The target is a TusA-related sulfurtransferase from Eubacteriales (the sequence may be one domain of it).

Target sequence: MIQRRMTLDHPIGLHDVRKVVERIKNIGEGEELVIQMSSQDSFRAEGIFSVLDKKDYQWTAKGGHDGNDYYIVARKR

Starting antibody Fv, heavy then light, with residues numbered sequentially along each chain: VH: EVQLVESGGGLVQPGGSLRLSCAASGFKFYISAMTWVRQAPGKGLEWVSYISNAGTVTYYADSVKGRFTISRDNSKNTLYLQMNSLRAEDTAVYYCARASVDYDGGYMKVWGQGTLVTVSS VL: DIQMTQSPSSLSASVGDRVTITCQASQDIKKYLNWYQQKPGKAPKLLIYDATSLQTGVPSRFSGSGSGTDFTFTISSLQPEDIATYYCQQSYNARATFGQGTKVEIK

This is the structural model for those sequences.
Amino acid sequence: MIQRRMTLDHPIGLHDVRKVVERIKNIGEGEELVIQMSSQDSFRAEGIFSVLDKKDYQWTAKGGHDGNDYYIVARKR
Amino acid sequence: EVQLVESGGGLVQPGGSLRLSCAASGFKFYISAMTWVRQAPGKGLEWVSYISNAGTVTYYADSVKGRFTISRDNSKNTLYLQMNSLRAEDTAVYYCARASVDYDGGYMKVWGQGTLVTVSS
Amino acid sequence: DIQMTQSPSSLSASVGDRVTITCQASQDIKKYLNWYQQKPGKAPKLLIYDATSLQTGVPSRFSGSGSGTDFTFTISSLQPEDIATYYCQQSYNARATFGQGTKVEIK
Repeated sequence: MIQRRMTLDHPIGLHDVRKVVERIKNIGEGEELVIQMSSQDSFRAEGIFSVLDKKDYQWTAKGGHDGNDYYIVARKR
Repeated sequence: EVQLVESGGGLVQPGGSLRLSCAASGFKFYISAMTWVRQAPGKGLEWVSYISNAGTVTYYADSVKGRFTISRDNSKNTLYLQMNSLRAEDTAVYYCARASVDYDGGYMKVWGQGTLVTVSS
Repeated sequence: DIQMTQSPSSLSASVGDRVTITCQASQDIKKYLNWYQQKPGKAPKLLIYDATSLQTGVPSRFSGSGSGTDFTFTISSLQPEDIATYYCQQSYNARATFGQGTKVEIK
């Protein structure tokens, strides 16, 4: 399993959703994408989930131990 | 049709507890963050609490921290607010709202009609 | 938390008047400022998001401007149905703080 990583800078916006769309094109079988952002931006992640659903990726969303980070882990279905 | 409906408000004595519910329909609840916003009679809007789509990130206004607990059940499309140790200053209409930036870029476009909580002796 | 300060607290104007409400943030919130209308007994309604973007279905007489810490909301020609309280609210972070509101009345 190969993890590819990206970090989105606070505050995230539509530009960041576009970055995810472009990055996900490079995610193939046996790979997963880990998207890291501030927990204060978790409310802006809806567009990312919508794109992942539309592109038929499975995903989970997790909070970090320290409460500062929010992660989306996606892999191709 | 996108809809949020609050319930569980009522009259309660100081020190008592109430649990508010917010039933969601017409959108993908499991991708949306949610918030509670309250309004005391004749006063402005006050943000109360936030919960992320999966429930793994929560925030509380200082005035309610330690007394209120936000939670959600994505299998039931329902948001909750457990309110403990209620005080007179918690008297307000409580709104739930979708707290996610949607496809169009808008924010808090969907609100419930609110449920009244009265804390009085 | 980010403090939002609205001015004025209330105003009274005639039909057809231009109405201006200001909102000031305690820190730089970039464009992440929203405006809501609330009529008595009703939930708030989003009018403007991200400082300047008009929500679908909202009349073009409503507009917003500003960035950073200073924001302005304008009704170009006040109508009788615009009697309401207006709130600014920041979406720079998840702790969605509101201004104290501005009550708009018709003379």

All structures and binding effects described here are computed estimates, not measurements, and would need experiments to confirm them.

The first mutant carries light T52S, a substitution in CDR-L2. In the starting design, T52 makes no steady contact with the target. Our calculations indicate that T52S is roughly neutral toward complex formation with the target, so the starting design remains the running best. S52 makes no steady contact either. The one listed difference is elsewhere: light K30 no longer packs against the target's P11. Serine keeps the hydroxyl of threonine and loses only a methyl group, a small change at a position away from the contacts, which probably explains the flat result.

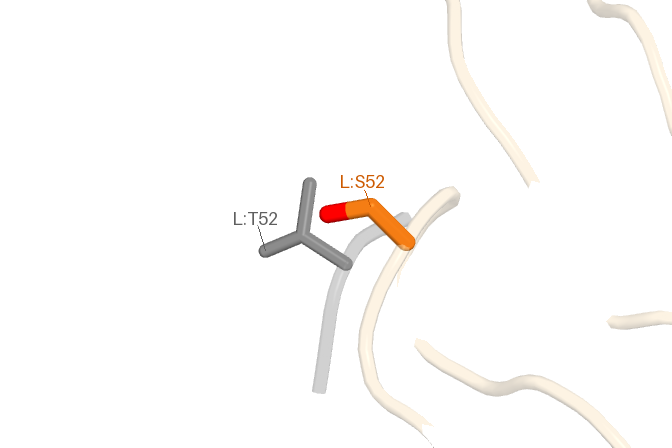
Light T52S, with the old side chain in gray and the new one in orange; target residues are blue in these close-ups, but none is near enough to be drawn here. Only one of the repeated predictions is pictured each time, with dashes for its possible hydrogen bonds; the text counts only contacts that most of the models share.

Next comes heavy Y50W, in CDR-H2. Y50 sits over the target's helical S42 and F43: its side chain hydrogen-bonds to S42 and to the backbone of F43, and its ring packs on F43. Under Y50W, the predicted affinity of this binder moves sharply downward, and the starting design stays the running best. The model finds no reliable placement for this mutant, so its new contacts cannot be read. Tryptophan is aromatic too, but it is bulkier and has no hydroxyl, so the likely problem is a poor replacement for tyrosine's polar contacts.

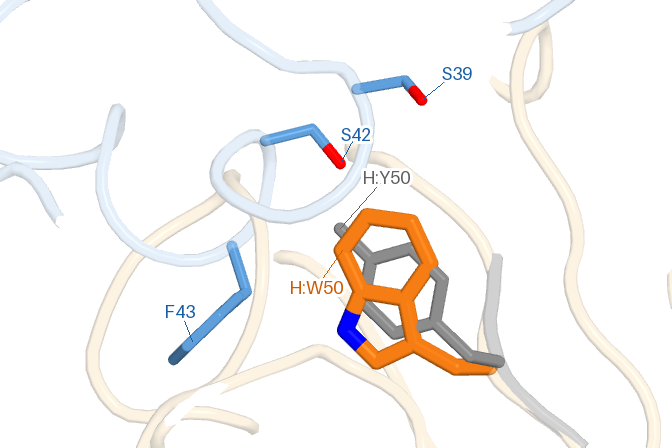
Heavy Y50W laid onto the earlier design's pose, with the target's S39, S42 and F43.

The third mutant is heavy V101Q, in CDR-H3. V101 pairs with the target's F43 through a backbone-to-backbone hydrogen bond, while its side chain packs on F43 and R44. Within the binder, the V101Q change strongly decreases its predicted affinity for the target, and the starting design is kept. Again no dependable pose emerges, so the fate of the backbone pairing is unknown. The probable reason is that glutamine puts a polar amide where a small hydrophobic side chain had been resting against a phenylalanine.

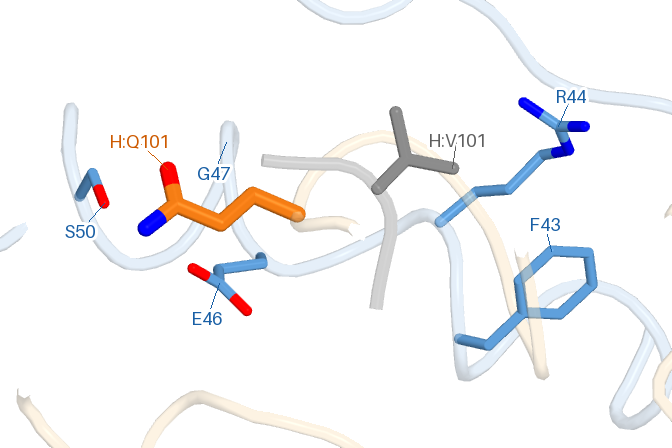
Heavy V101Q laid onto the earlier design's pose, with the target's F43, R44, E46, G47 and S50.

The same position is then tried with heavy V101T, again replacing the valine that pairs with F43 and packs on F43 and R44. Our calculations indicate that V101T strongly disfavors complex formation with the target, and the running best does not change. This mutant also lacks a trustworthy pose. Threonine is close to valine in size but swaps a methyl for a hydroxyl, so polarity at this spot looks like the likelier fault than bulk.

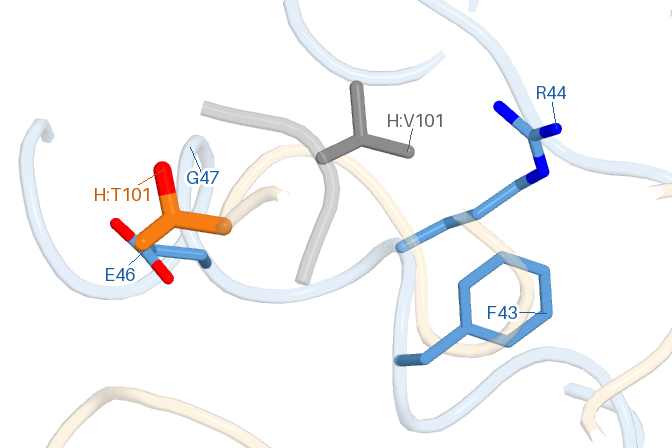
Heavy V101T laid onto the earlier design's pose, with the target's F43, R44, E46 and G47.

Attention moves to CDR-L1 with light Y32T. Y32 packs on the target's P11, in a loop, and on R44, in a helix. Under Y32T, the computed affinity of this binder falls a long way, and the starting design remains in place. The complex is not modelled with enough certainty to list contacts for T32. Threonine is much smaller and has no aromatic ring, so it probably cannot cover both P11 and R44 as tyrosine does.

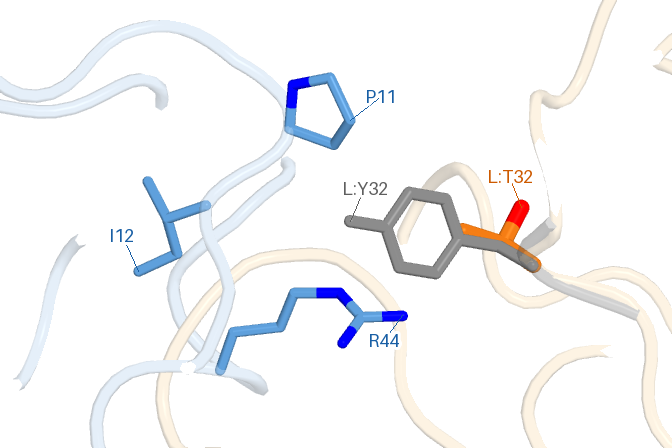
Light Y32T laid onto the earlier design's pose, with the target's P11, I12 and R44.

Heavy Y30F, in CDR-H1, removes a single hydroxyl. Y30 hydrogen-bonds to the target's D53 and packs on W59. Within the binder, the Y30F change greatly decreases its predicted affinity for the target, and the starting design is still the running best. No firm pose is available for F30. Phenylalanine keeps the ring but cannot make the hydrogen bond, so the lost partner for the acidic D53 is the likely reason.

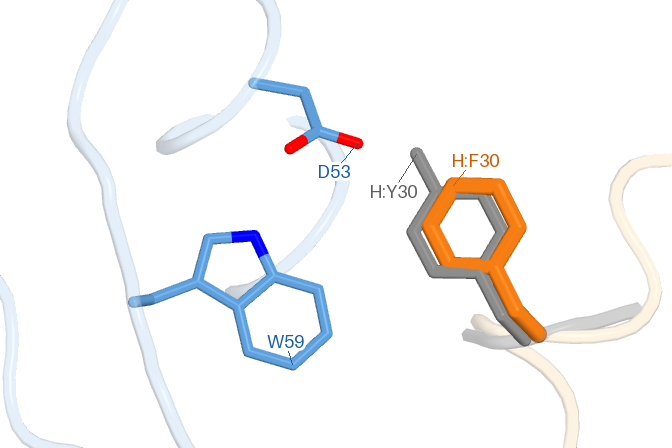
Heavy Y30F laid onto the earlier design's pose, with the target's D53 and W59.

The next mutant carries light S91E, in CDR-L3. S91 packs on the target's F43 and reaches R44 twice, once through its own backbone and once through its side chain. Our calculations indicate that S91E favors complex formation with the target, and this mutant becomes the running best. E91 keeps the packing on F43 and the backbone hydrogen bond to R44, though the side-chain hydrogen bond is no longer seen. Two contacts elsewhere also drop out: heavy Y107 on F43 and light K30 on P11. The contact list alone therefore does not explain the gain; a negative charge placed near the positive R44 is a plausible source.

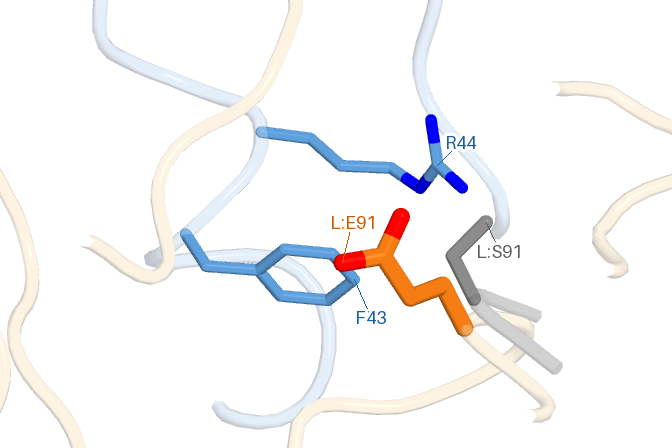
Light S91E beside the target's F43 and R44.

On that background, light N93I changes another CDR-L3 residue. N93 packs on the target's Q40. Under N93I, the predicted affinity of this binder moves upward, and the substitution is carried forward alongside S91E. I93 packs on Q40 just as asparagine did, so the listed contacts do not account for the improvement. Isoleucine is less polar than asparagine, and a lower cost of burying it may be part of the answer.

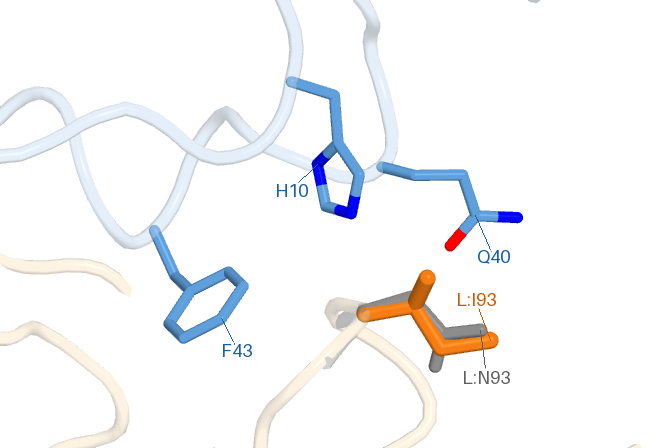
Light N93I, with the target's H10, Q40 and F43.

The following mutant is heavy S52D, in CDR-H2. S52 lies at the margin of the interface, with only a faint approach to the target's S42 and Y70. Within the binder, the S52D change increases its predicted affinity for the target, giving a new running best with S91E, N93I and S52D. D52 now hydrogen-bonds to Y70 and packs on it, and the neighboring heavy A54 comes to pack on the target's A61. Aspartate is longer than serine and carries a charge, which probably makes it the better polar partner for the tyrosine.

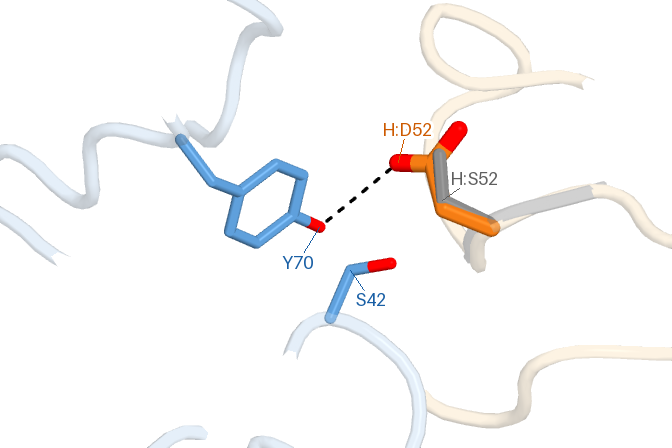
Heavy S52D, with the target's S42 and Y70.

Heavy D104G, in CDR-H3, alters a residue that makes no steady contact with the target. Our calculations indicate that D104G disfavors complex formation with the target, and the running best holds. G104 makes no steady contact either, so direct interactions do not explain the loss. Glycine gives a loop more freedom and also removes a charge; either could matter, but nothing here tells them apart.

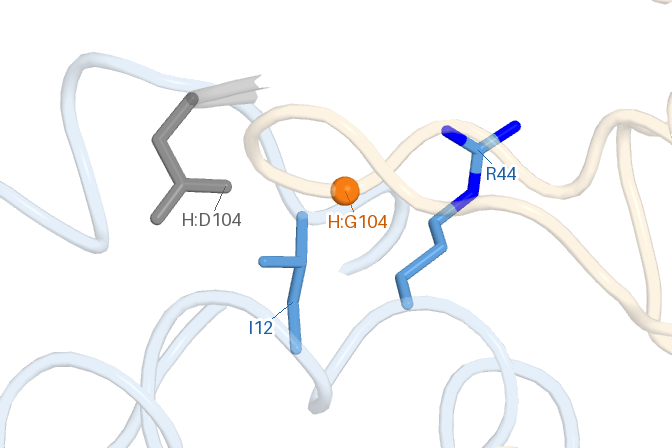
Heavy D104G, with the old binder laid onto the new pose and the target's I12 and R44 drawn.

Light A96F is next, in CDR-L3. A96 has no steady contact with the target. Under A96F, the predicted affinity of this binder hardly moves, and the running best is unchanged. F96 does gain a contact, packing on the target's F43. The added aromatic surface suits that residue, yet it seems to bring no clear net benefit alone, and the contacts do not show what offsets it.

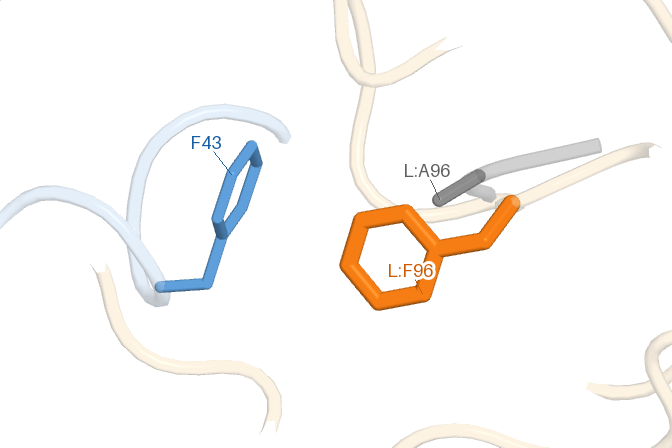
Light A96F, with the target's F43.

Heavy V101W returns to the CDR-H3 valine that pairs with the backbone of the target's F43 and packs on F43 and R44. Within the binder, the V101W change leaves its predicted affinity for the target about where it was, so valine stays in the running best. W101 keeps the backbone hydrogen bond, still packs on F43 and R44, and adds packing on G13. Tryptophan is far larger than valine but still largely hydrophobic, which may be why it is tolerated where glutamine and threonine were not, though those two were tried in the starting design.

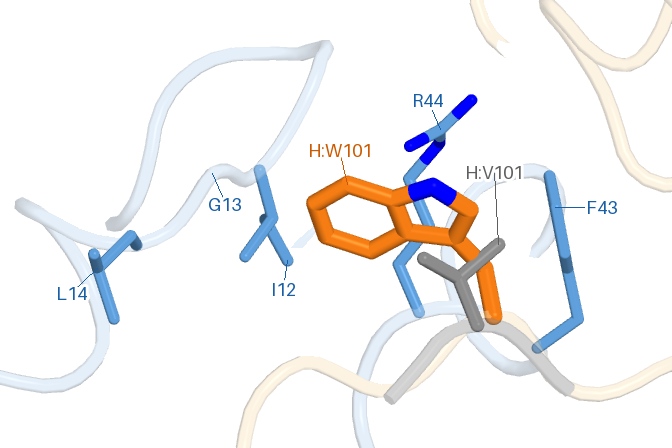
Heavy V101W, with the target's I12, G13, L14, F43 and R44.

Heavy Y30F is now tested again, this time in the running best. Y30 still hydrogen-bonds to the target's D53 and packs on W59. Our calculations indicate that Y30F strongly disfavors complex formation with the target in this background too, and the mutant is set aside. Here its contacts can be read: F30 packs on D53 and W59, and heavy I31 picks up packing on S50, but the hydrogen bond to D53 is gone. Those extra contacts do not make up for it in the prediction, which strengthens the inference that the hydroxyl matters.

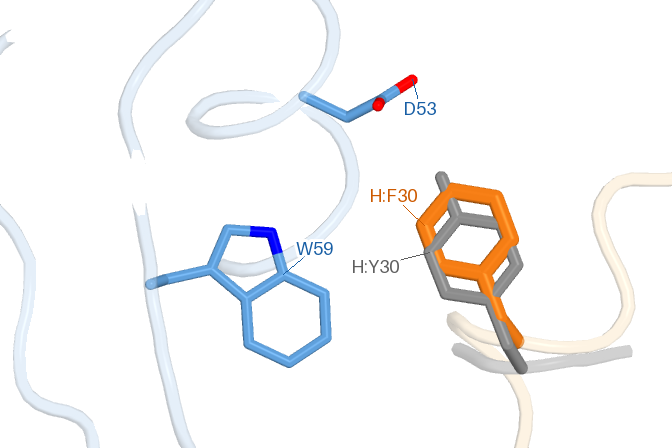
Heavy Y30F in the later background, with the target's D53 and W59.

Light E91A replaces the glutamate introduced earlier in CDR-L3, which packs on the target's F43 and hydrogen-bonds to R44 through its backbone. Under E91A, the computed affinity of this binder drops steeply, and E91 is retained. A91 keeps the backbone hydrogen bond but loses the packing on F43. Heavy Y107 regains packing on F43, while heavy Y103 loses its packing on G13. Since the backbone bond survives, the loss probably comes from removing the longer, charged side chain.

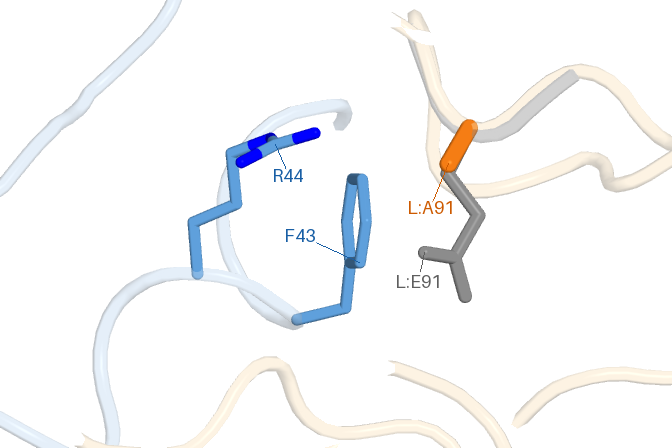
Light E91A, with the target's F43 and R44.

Light I93Y revisits the residue that packs on the target's Q40. Within the binder, the I93Y change does not noticeably alter its predicted affinity for the target, and I93 remains. Y93 packs on Q40 and also on H10. The larger aromatic side chain evidently fits the model, but its extra contact brings no clear gain, and the contacts do not say why.

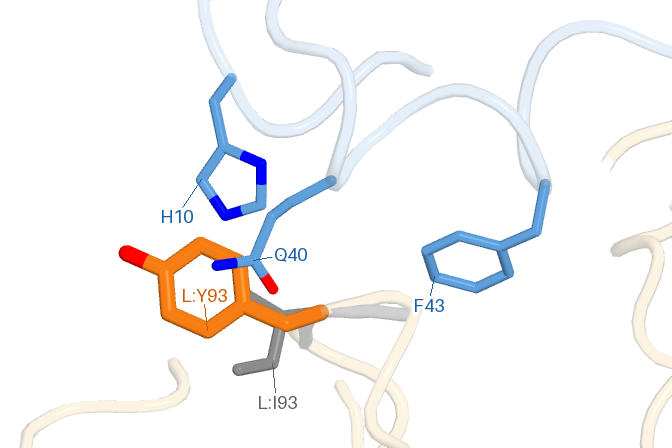
Light I93Y, with the target's H10, Q40 and F43.

The next mutant combines three substitutions: heavy A54M + heavy T56V + light A96F. In the running best, A54 packs on the target's A61, T56 packs on K62 and hydrogen-bonds through its side chain to the backbone of G63, and A96 has no steady contact. Our calculations indicate that A54M + T56V + A96F favors complex formation with the target, and the combination becomes the running best. M54 packs on W59 and A61; V56 packs on A61, K62 and Y70 but gives up the hydrogen bond to G63; F96 packs on F43. Heavy I31 also gains packing on S50. Added hydrophobic contact is the likely theme. A96F was about neutral alone in this same background, so the gain probably needs the heavy-chain changes, but M54 and V56 were never separated.

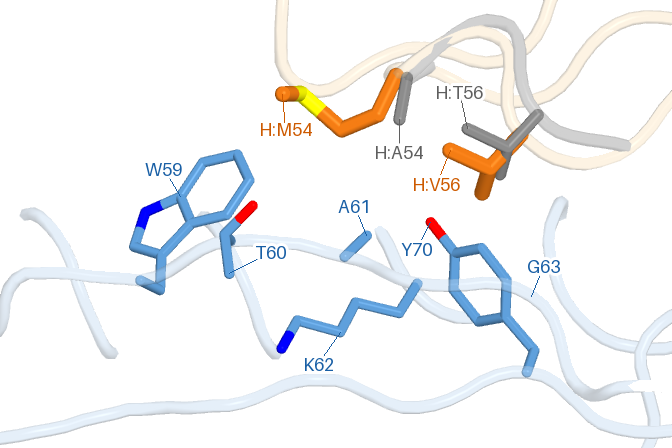
Heavy T56V and heavy A54M, with the target's W59, T60, A61, K62, G63 and Y70.

That mutant is the overall best. It differs from the start by heavy S52D + A54M + T56V and light S91E + N93I + A96F, and its predicted binding is far better than that of the starting design.

Final Fv, heavy then light: VH: EVQLVESGGGLVQPGGSLRLSCAASGFKFYISAMTWVRQAPGKGLEWVSYIDNMGVVTYYADSVKGRFTISRDNSKNTLYLQMNSLRAEDTAVYYCARASVDYDGGYMKVWGQGTLVTVSS VL: DIQMTQSPSSLSASVGDRVTITCQASQDIKKYLNWYQQKPGKAPKLLIYDATSLQTGVPSRFSGSGSGTDFTFTISSLQPEDIATYYCQQEYIARFTFGQGTKVEIK

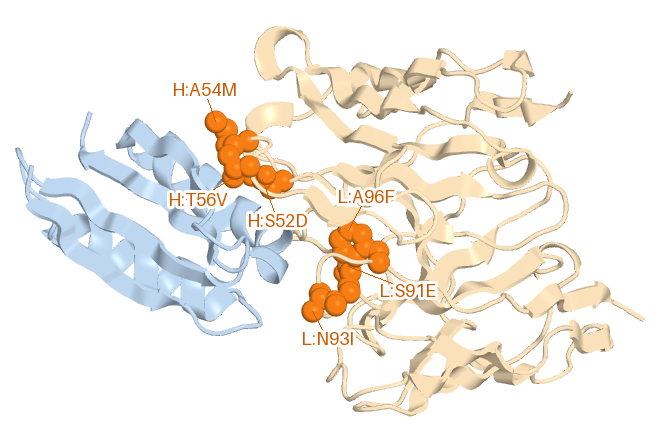
The whole final complex, target in pale blue and binder in pale orange, with the side chains that differ from the start shown as orange spheres.

Taken together, the predictions favor a binder that covers the target's helical F43 and R44 while holding polar or charged partners at its edges. Heavy 30 should stay tyrosine: it needs both a ring for W59 and a hydroxyl for D53, and phenylalanine fails in two backgrounds. Heavy 50 also favors tyrosine, which serves S42 and F43 together; tryptophan is a poor substitute. Heavy 101 wants a hydrophobic side chain against F43 and R44. Valine serves well and tryptophan is about equal, while glutamine and threonine are best avoided. Light 32 needs more than a small side chain over P11 and R44, and tyrosine does the job where threonine does not.

Near R44, light 91 favors glutamate over serine, and alanine should be avoided. Light 93 prefers isoleucine to asparagine beside Q40, with tyrosine about as good as isoleucine. On the strand side, heavy 52 favors aspartate as a partner for Y70. Methionine at heavy 54 and valine at heavy 56 extend hydrophobic cover over W59, A61 and Y70, but they are supported only as part of a combination. Phenylalanine at light 96 is acceptable against F43, without evidence that it helps by itself.

Not every useful position touches the target: glycine at heavy 104 is predicted to hurt, so that aspartate is worth keeping, whereas light 52 accepts either threonine or serine. The final model also shows heavy S32, R98 and S100 bonding to the target's E46, with R98 forming a salt bridge, and heavy D102 placing a like charge close to that same residue. None of these four was varied, so their importance remains open.